# Fitting an antibody to an acidic site on a DUF2283 protein

How can a binder cover a surface rich in carboxylates, which are costly to strip of water, while also fitting the nonpolar groups between them? That is the problem posed by this site on a DUF2283 domain-containing protein from Synechocystis.

Target sequence: MNNIEYDPEVDSAYFRVADQPGIDSEEITDGIIVDYDQDDNVVAIELLGVQTINPNDFQKLESLIPQSALAQLQEWLPKLAIAISC

Starting antibody Fv: VH: QVQLQESGPGLVKPSETLSLTCTVSGGSISYYLWSWIRQPPGKGLEWIGYITHTRITKYNPSLKSRVTISVDTAKNQFSLNLNSVTAADTAVYYCARAASRFFGFKRLYIFMDVWGQGTPVTVSS VL: DIVMTQSPLSLPVTPGEPASMSCRSSQSLQDDDGFNVLDWYLQKPGQSPQLLIYLASIRASGVSDRFSGSGSGTNFTLKISRVEAEDVGVYYCMQSLELPYTFGPGTKVDIK

Predicted structure:
Amino acid sequence: MNNIEYDPEVDSAYFRVADQPGIDSEEITDGIIVDYDQDDNVVAIELLGVQTINPNDFQKLESLIPQSALAQLQEWLPKLAIAISC
Amino acid sequence: QVQLQESGPGLVKPSETLSLTCTVSGGSISYYLWSWIRQPPGKGLEWIGYITHTRITKYNPSLKSRVTISVDTAKNQFSLNLNSVTAADTAVYYCARAASRFFGFKRLYIFMDVWGQGTPVTVSS
Amino acid sequence: DIVMTQSPLSLPVTPGEPASMSCRSSQSLQDDDGFNVLDWYLQKPGQSPQLLIYLASIRASGVSDRFSGSGSGTNFTLKISRVEAEDVGVYYCMQSLELPYTFGPGTKVDIK
């Protein structure tokens, strides 16, 4: 969990893909923001509304982020949703 | 493109409740934070509070005892109730969308990136 | 509460020339990660405020690169590299480091 931060007050999560700061962003669908560095490399994914996010929307991420990062995010989301419920 | 529009009565009597509604169009209220800000005549801006889509609220402590912010997701609206108003509550009231962004690993940052037109409210007998 | 002050309160400007204004906070606005949690808004005459700069130095989407923000801790500056007539209005700084969020009194920019 060292690459993911979650704020329960706003139900929002930050998933770090790279260490560089983001300077540009794109909301690719409602509640999913991709952050880019100055060279257009993906540096982070921001999830607004983790409890309401549609898992099928992650298909839009497949071409945008490294496969290992996508797999880690997909593994982590169910654990986050369970922890919030408790 | 998200647009916000305030609605409600422009005149409220002292000791009564001020009730305003903000209608969101071009986007979903089920994301982001939704804020109220006011501006007394000829003065600066005062943050009132916000509500999240999970219905968590934060209020300015100076108003906390009198203020309630609520959301109606079916109508894509959020609302402000301010009880026991006085002449000091006369202001233009703005609703705003607060973007929540992470910059780095540990902290969410909040800033108001879309504002309504504002609605003037006068508290008078 | 964090008190925000701005200077000058009134700033007459000439189109084509640079302009600069200051914002000060009663406490450091620097968070644990080194970010300065200060935002700048412009309220043009008869309009609602609009976001210009957030985190002291990041321009909001669609904001002209004539605007730049700088500073850290308790001392912040907004600069306009070449003033245009459409830049007239009141510029507010706001801290969002801790509740309640507080605005400065504004710097009114007007054409000379």

All structures and outcomes here are computed, not measured. Binder residues are labelled heavy or light and numbered sequentially along each chain. Each step alters the working design, meaning the best so far.

## Step 1

Is heavy p.Tyr32Val + p.Leu33Gly + p.Leu108Gly tolerated without loss of predicted affinity?

Result: No, predicted affinity falls.

Heavy Tyr32 originally hydrogen-bonds to target Glu27 and rests against Leu48, while both heavy leucines cover target Val10. The variant cannot be placed reliably, plausibly because smaller side chains give up that bond and nonpolar cover.

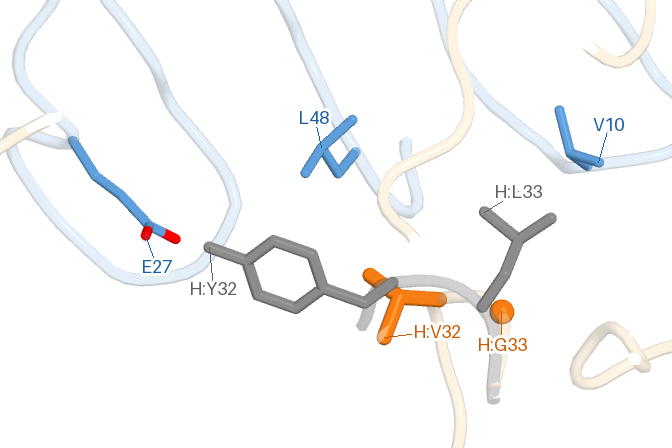
Heavy p.Tyr32Val + p.Leu33Gly, with old side chains gray, new ones orange, and target Val10, Glu27 and Leu48 blue. Here and below, any dashes link polar atoms that lie close in one sampled model; the description keeps to bonds found in a majority of the models.

## Step 2

Is heavy p.Tyr31Trp + p.Phe102Leu + p.Lys106Arg beneficial, detrimental or neutral?

Result: Detrimental to predicted binding.

Beforehand, heavy Tyr31 lies against target Asp30, Gly31 and Leu48, heavy Phe102 covers target Ser12 through Tyr14, and heavy Lys106 grazes target Glu5. Losing the phenyl ring may matter, but the variant's uncertain placement leaves the cause open.

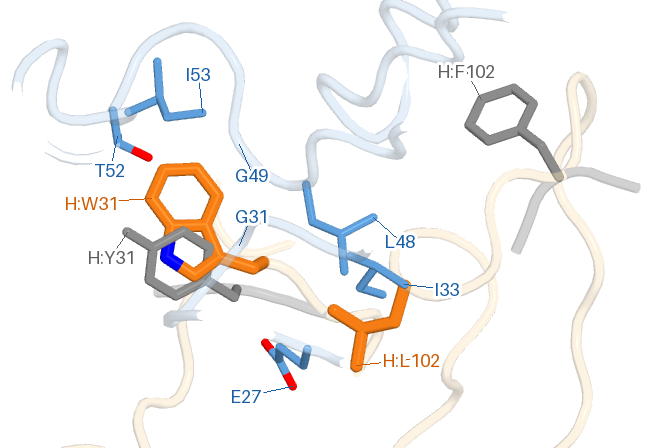
Heavy p.Tyr31Trp + p.Phe102Leu, overlaid on the earlier pose, near target Gly31, Ile33 and Leu48.

## Step 3

Does heavy p.Tyr31Trp + p.Arg101Met + p.Phe105Ser strengthen or weaken the complex?

Result: It weakens the modelled complex.

Heavy Arg101 forms salt bridges with target Asp35 and Glu46, which neutral methionine cannot replace. Serine likewise lacks the ring that heavy Phe105 lays against target Tyr14 and its neighbours. Either loss could contribute, though the new contacts are uncertain.

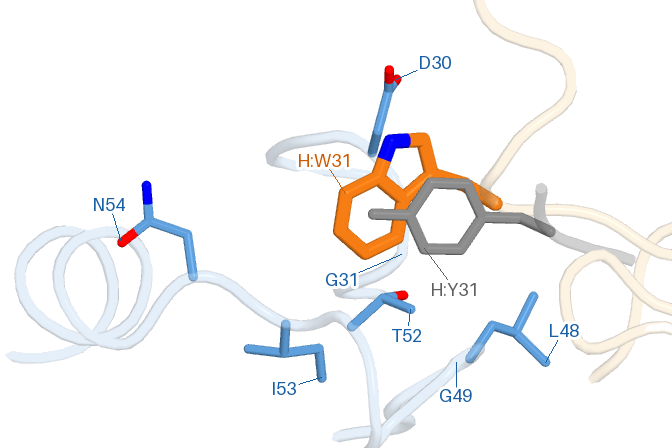
Heavy p.Tyr31Trp beside target Asp30, Gly31 and Leu48.

## Step 4

Is binding diminished in the heavy p.Tyr31Lys + p.Thr54Val variant?

Result: No, predicted binding is enhanced, and this becomes the working design.

Heavy Lys31 keeps tyrosine's packing partners and adds hydrogen bonds to target Thr52 and the backbones of Leu48 and Thr52. Its flexible stem and donor tip seem suited to reaching these oxygens. Heavy Val54, like threonine, meets target Asp11. Heavy Ser30 and Thr52 also gain hydrogen bonds, and neither replacement can take sole credit.

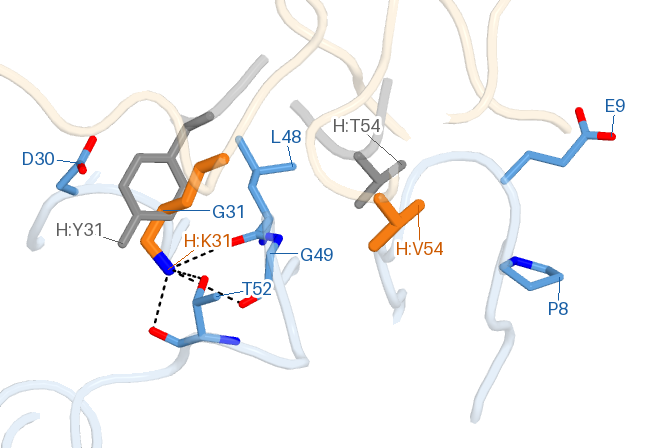
Heavy p.Tyr31Lys + p.Thr54Val with target Glu9, Asp30, Leu48 and Thr52.

## Step 5

Is heavy p.Arg101Phe tolerated without loss of predicted affinity?

Result: No, predicted affinity drops sharply.

Besides its salt bridges, heavy Arg101 hydrogen-bonds to target Ser25 and leans on Ile33. No dependable arrangement emerges with phenylalanine, which offers bulk but would presumably leave target Asp35 and Glu46 without a charged partner.

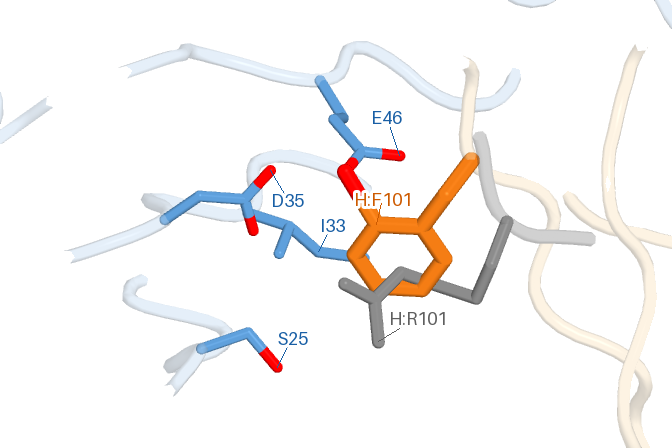
Heavy p.Arg101Phe among target Ser25, Ile33, Asp35 and Glu46.

## Step 6

Is heavy p.Ser30Tyr + p.Tyr32Asn + p.Ile56Arg beneficial, detrimental or neutral?

Result: Strongly detrimental to computed binding.

In the working design, heavy Ser30 contacts target Thr52, heavy Tyr32 hydrogen-bonds to target Glu27 and Asp30, and heavy Ile56 touches target Glu9. The variant's geometry is unresolved. Asparagine may be too short, and adding positive charge near an acid does not rescue the combination.

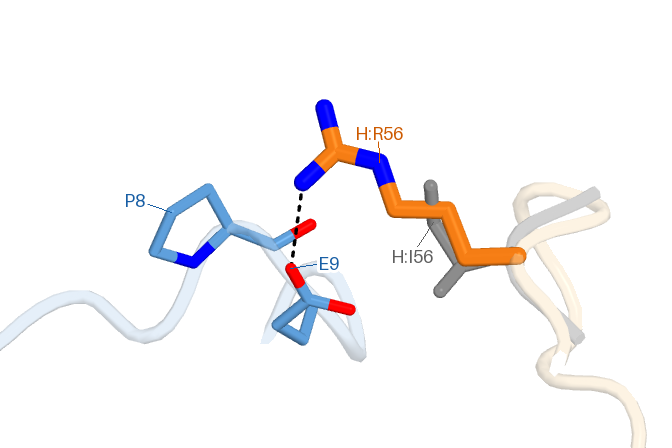
Heavy p.Ile56Arg beside target Pro8 and Glu9.

## Step 7

Does heavy p.Ser30Thr + p.Leu33Thr + p.Phe105Leu strengthen or weaken the complex?

Result: It is predicted to weaken it.

Heavy position 30 loses its backbone hydrogen bond to target Thr52, and heavy Thr33 only brushes target Val10. Heavy Leu105 skims target Glu5 and Arg16, whereas phenylalanine covers Asn3 through Glu5 and Tyr14. A generally looser fit probably explains the loss.

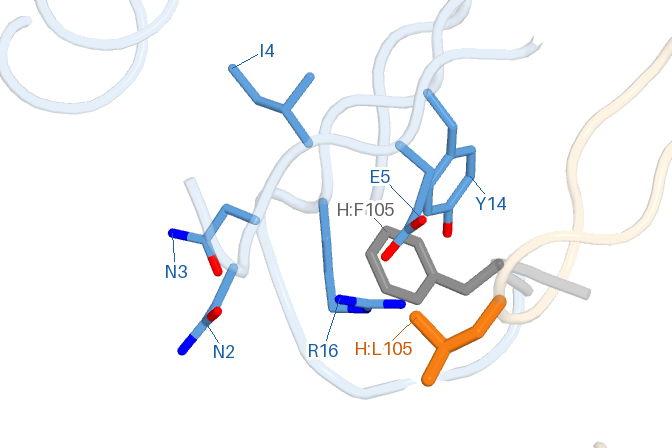
Heavy p.Phe105Leu near target Glu5, Tyr14 and Arg16.

## Step 8

Is binding diminished in the heavy p.His53Arg + p.Ser100Ala + p.Gly104Glu variant?

Result: Yes, predicted binding is greatly diminished.

Heavy His53 hydrogen-bonds to target Asp11, while heavy Ser100 and Gly104 make only glancing contacts. Arginine might crowd the site, or glutamate might distort the loop or repel nearby acids. Without a trustworthy structure, these remain guesses.

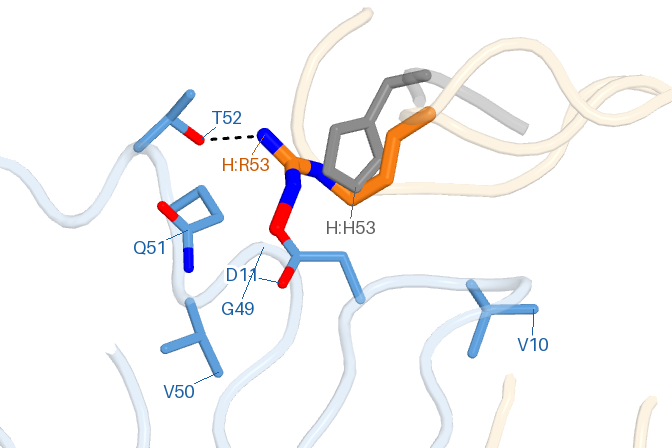
Heavy p.His53Arg near target Val10, Asp11 and Gly49.

## Step 9

Is heavy p.Arg101Lys tolerated without loss of predicted affinity?

Result: No, computed affinity decreases.

The charge survives, yet the variant cannot be positioned with confidence. Arginine's broad guanidinium group probably spans target Ser25, Asp35 and Glu46 in a way that lysine's compact amine cannot.

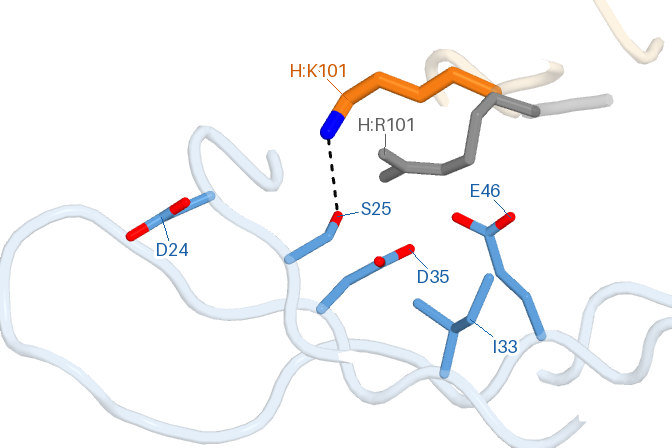
Heavy p.Arg101Lys with target Ser25, Asp35 and Glu46.

## Step 10

Is heavy p.Phe102Trp beneficial, detrimental or neutral?

Result: Beneficial to predicted binding, so it joins the working design.

Heavy Trp102 retains contact with target Glu5 and Ser12 through Tyr14, plus its backbone hydrogen bond to Glu46. It adds packing against target Asp7 and Glu46 and a hydrogen bond to Ser12. Indole, larger than phenyl and carrying an NH donor, appears well matched to this partly polar patch.

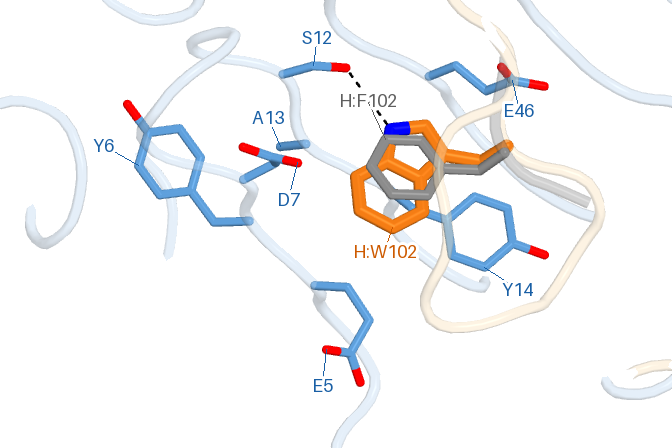
Heavy p.Phe102Trp with target Asp7, Ser12, Tyr14 and Glu46.

## Step 11

Does heavy p.Tyr32Met + p.Arg97Asn strengthen or weaken the complex?

Result: It weakens the predicted complex.

Heavy Tyr32 hydrogen-bonds to target Glu27 and Asp30, while heavy Arg97 just reaches the latter. Neither successor holds a steady contact, and neighbouring heavy Ser30 and Lys31 also lose hydrogen bonds. Tyrosine may help seat this loop, though its effect is not isolated.

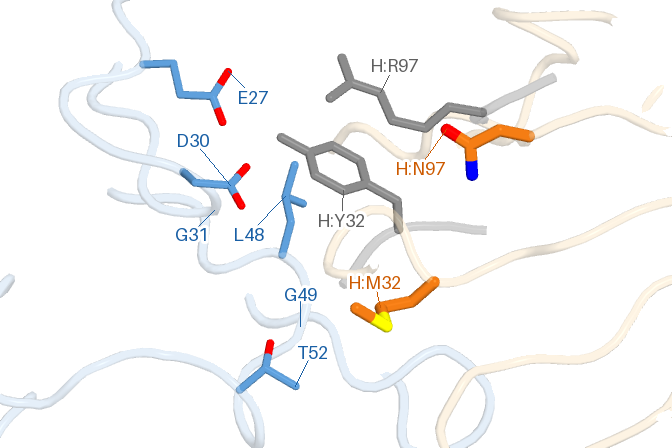
Heavy p.Tyr32Met + p.Arg97Asn near target Glu27, Asp30 and Leu48.

## Step 12

Is binding diminished in the heavy p.Ala99Met + p.Phe105Gly + p.Leu108Ser variant?

Result: No, modelled binding is enhanced, and all three replacements are carried forward.

Heavy Met99 reaches target Ile33, which alanine does not. Heavy Ser108 trades leucine's packing against target Asp7, Val10 and Ser12 for a hydrogen bond to Asp7. Heavy Phe105 has no persistent contact by now, so removing its ring may cost little. Hydrogen bonds also shift elsewhere, and the gain belongs to the set.

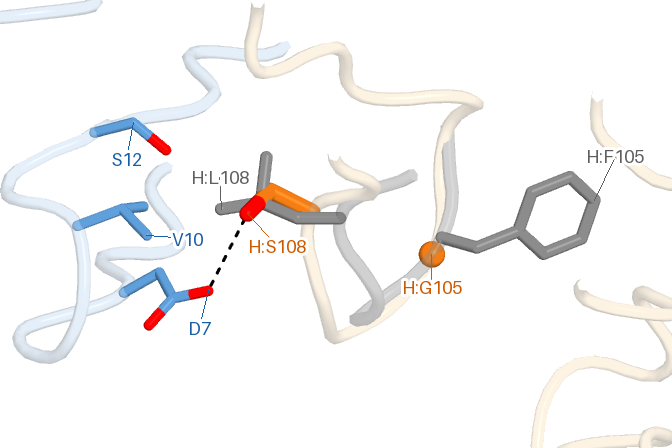
Heavy p.Leu108Ser + p.Phe105Gly with target Asp7, Val10 and Ser12.

## Step 13

Is heavy p.His53Gln + heavy p.Ser108Pro + light p.Tyr101Trp tolerated without loss of predicted affinity?

Result: Yes, predicted affinity is about unchanged, and the working design stands.

Heavy Gln53 hydrogen-bonds to the backbone of target Val10 instead of to Asp11. Heavy Pro108 touches target Asp7 without serine's hydrogen bond, and light position 101 stays disengaged. Gains and losses elsewhere may cancel.

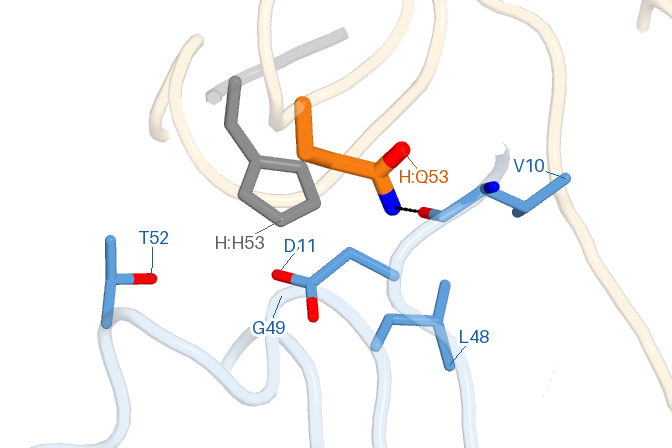
Heavy p.His53Gln beside target Val10, Asp11 and Gly49.

## Step 14

Is heavy p.His53Gln alone beneficial, detrimental or neutral?

Result: Roughly neutral in the prediction, and it is not kept.

Glutamine gives up histidine's contacts with target Asp11 but stays against Gly49, while heavy Ile56 gains contact with target Glu9. The hydrogen bond to target Asp11 thus seems dispensable.

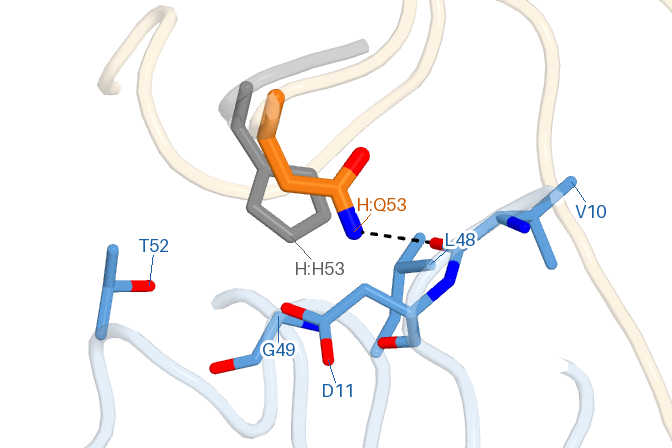
Heavy p.His53Gln with target Asp11, Leu48 and Gly49.

## Step 15

Does heavy p.His53Gln + light p.Tyr101Trp strengthen or weaken the complex?

Result: It is predicted to do neither, and the pair is set aside.

Heavy Gln53 again exchanges target Asp11 for the Val10 backbone, apparently an even trade. Neither aromatic at light position 101 engages the target steadily.

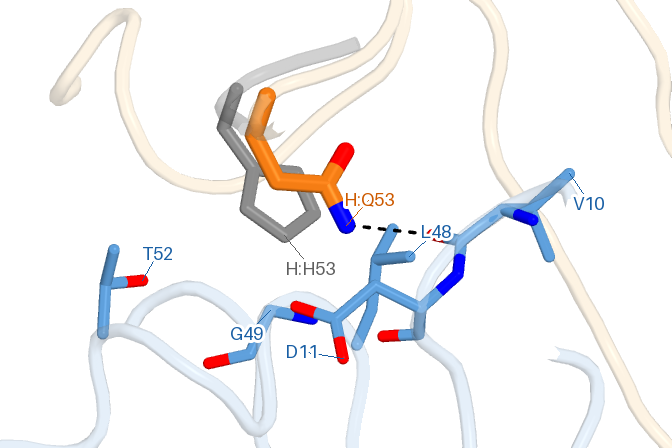
Heavy p.His53Gln near target Val10, Asp11 and Thr52.

## Step 16

Is binding diminished in the heavy p.Lys31Tyr + p.Trp102Phe variant?

Result: Yes, restoring these starting residues diminishes predicted binding.

Heavy Phe102 lacks tryptophan's hydrogen bonds to target Ser12 and the Ala13 backbone, and heavy Met99 loses target Ile33. Heavy Tyr31 actually packs more widely than lysine. Step 10 suggests that losing the indole contributes, while the share of heavy position 31 is unclear.

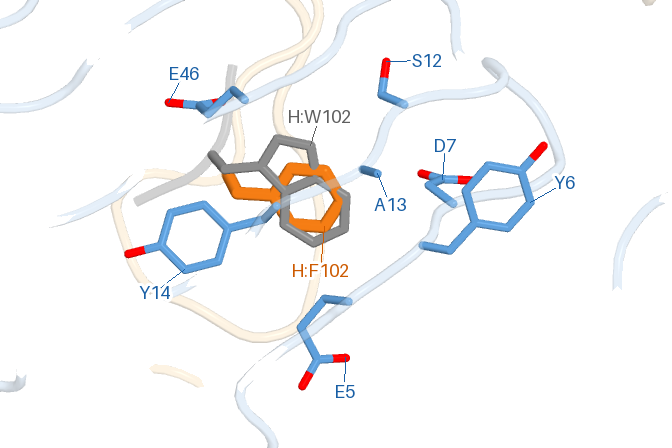
Heavy p.Trp102Phe with target Ser12, Ala13 and Tyr14.

## Step 17

Is heavy p.Tyr50Trp + p.Arg101Leu + p.Lys106Arg tolerated without loss of predicted affinity?

Result: No, the predicted loss is large.

Heavy Tyr50 only grazes target Glu9 and Val10, and heavy Lys106 pairs with target Glu5 through a charge that arginine keeps. Leucine, however, cannot bridge target Asp35 and Glu46. That makes losing heavy Arg101 the likeliest cause, although the variant has no reliable placement.

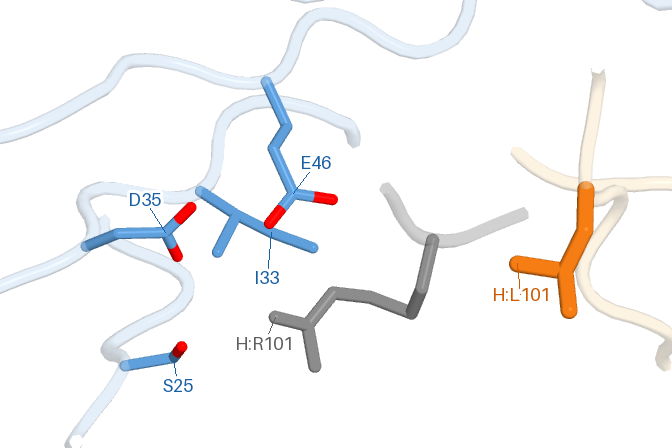
Heavy p.Arg101Leu, overlaid on the earlier pose, with target Ser25, Ile33, Asp35 and Glu46.

## Step 18

Is light p.Asp33Glu beneficial, detrimental or neutral?

Result: Neutral for computed binding, leaving the working design unchanged.

Neither acid makes lasting contact with the target, so an extra methylene presumably has little to act on.

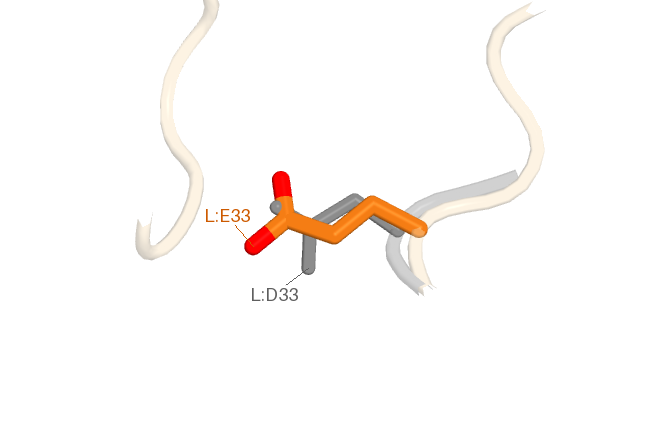
Light p.Asp33Glu, with no target residue close enough to draw.

## The resulting design

The best design comes from step 12 and carries heavy p.Tyr31Lys + p.Thr54Val + p.Ala99Met + p.Phe102Trp + p.Phe105Gly + p.Leu108Ser. Its predicted binding is far better than the starting design's, with moderate confidence in the modelled interface.

Final sequence: VH: QVQLQESGPGLVKPSETLSLTCTVSGGSISKYLWSWIRQPPGKGLEWIGYITHVRITKYNPSLKSRVTISVDTAKNQFSLNLNSVTAADTAVYYCARAMSRWFGGKRSYIFMDVWGQGTPVTVSS VL: DIVMTQSPLSLPVTPGEPASMSCRSSQSLQDDDGFNVLDWYLQKPGQSPQLLIYLASIRASGVSDRFSGSGSGTNFTLKISRVEAEDVGVYYCMQSLELPYTFGPGTKVDIK

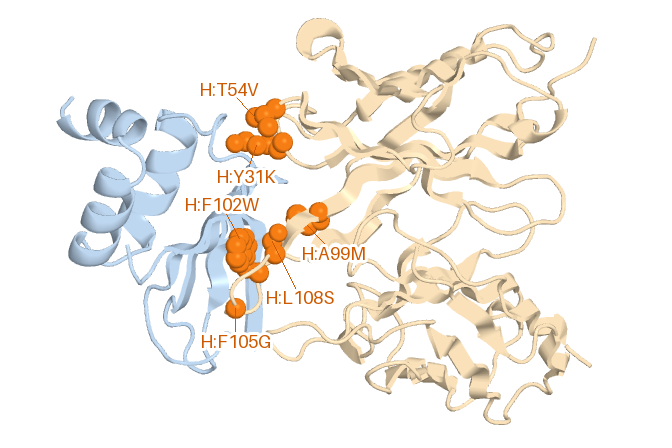
The whole final complex, with the target pale blue, the binder pale orange and changed side chains as orange spheres.

## What this target wants

The predictions favor an interface carried by the heavy chain, especially its third binding loop. The clearest preferences are heavy Arg101, spanning target Asp35 and Glu46, and heavy Trp102, offering a broad ring and a hydrogen-bond donor around target Ser12 through Tyr14.

Combined replacements give less direct support to heavy Lys31 donating hydrogen bonds near target Thr52, heavy Tyr32 reaching target Glu27, and small, polar heavy Ser108 beside target Asp7. They also suggest nonpolar cover from heavy Leu33 over target Val10 and heavy Met99 over target Ile33. Heavy position 53 accepts glutamine, and the light replacements tried make little difference.

The predictions argue against replacing heavy Arg101, even with lysine, shrinking heavy Trp102, or trimming heavy Tyr32 and Leu33. On this acidic surface, positive charge appears to help only where its shape and reach fit the partners.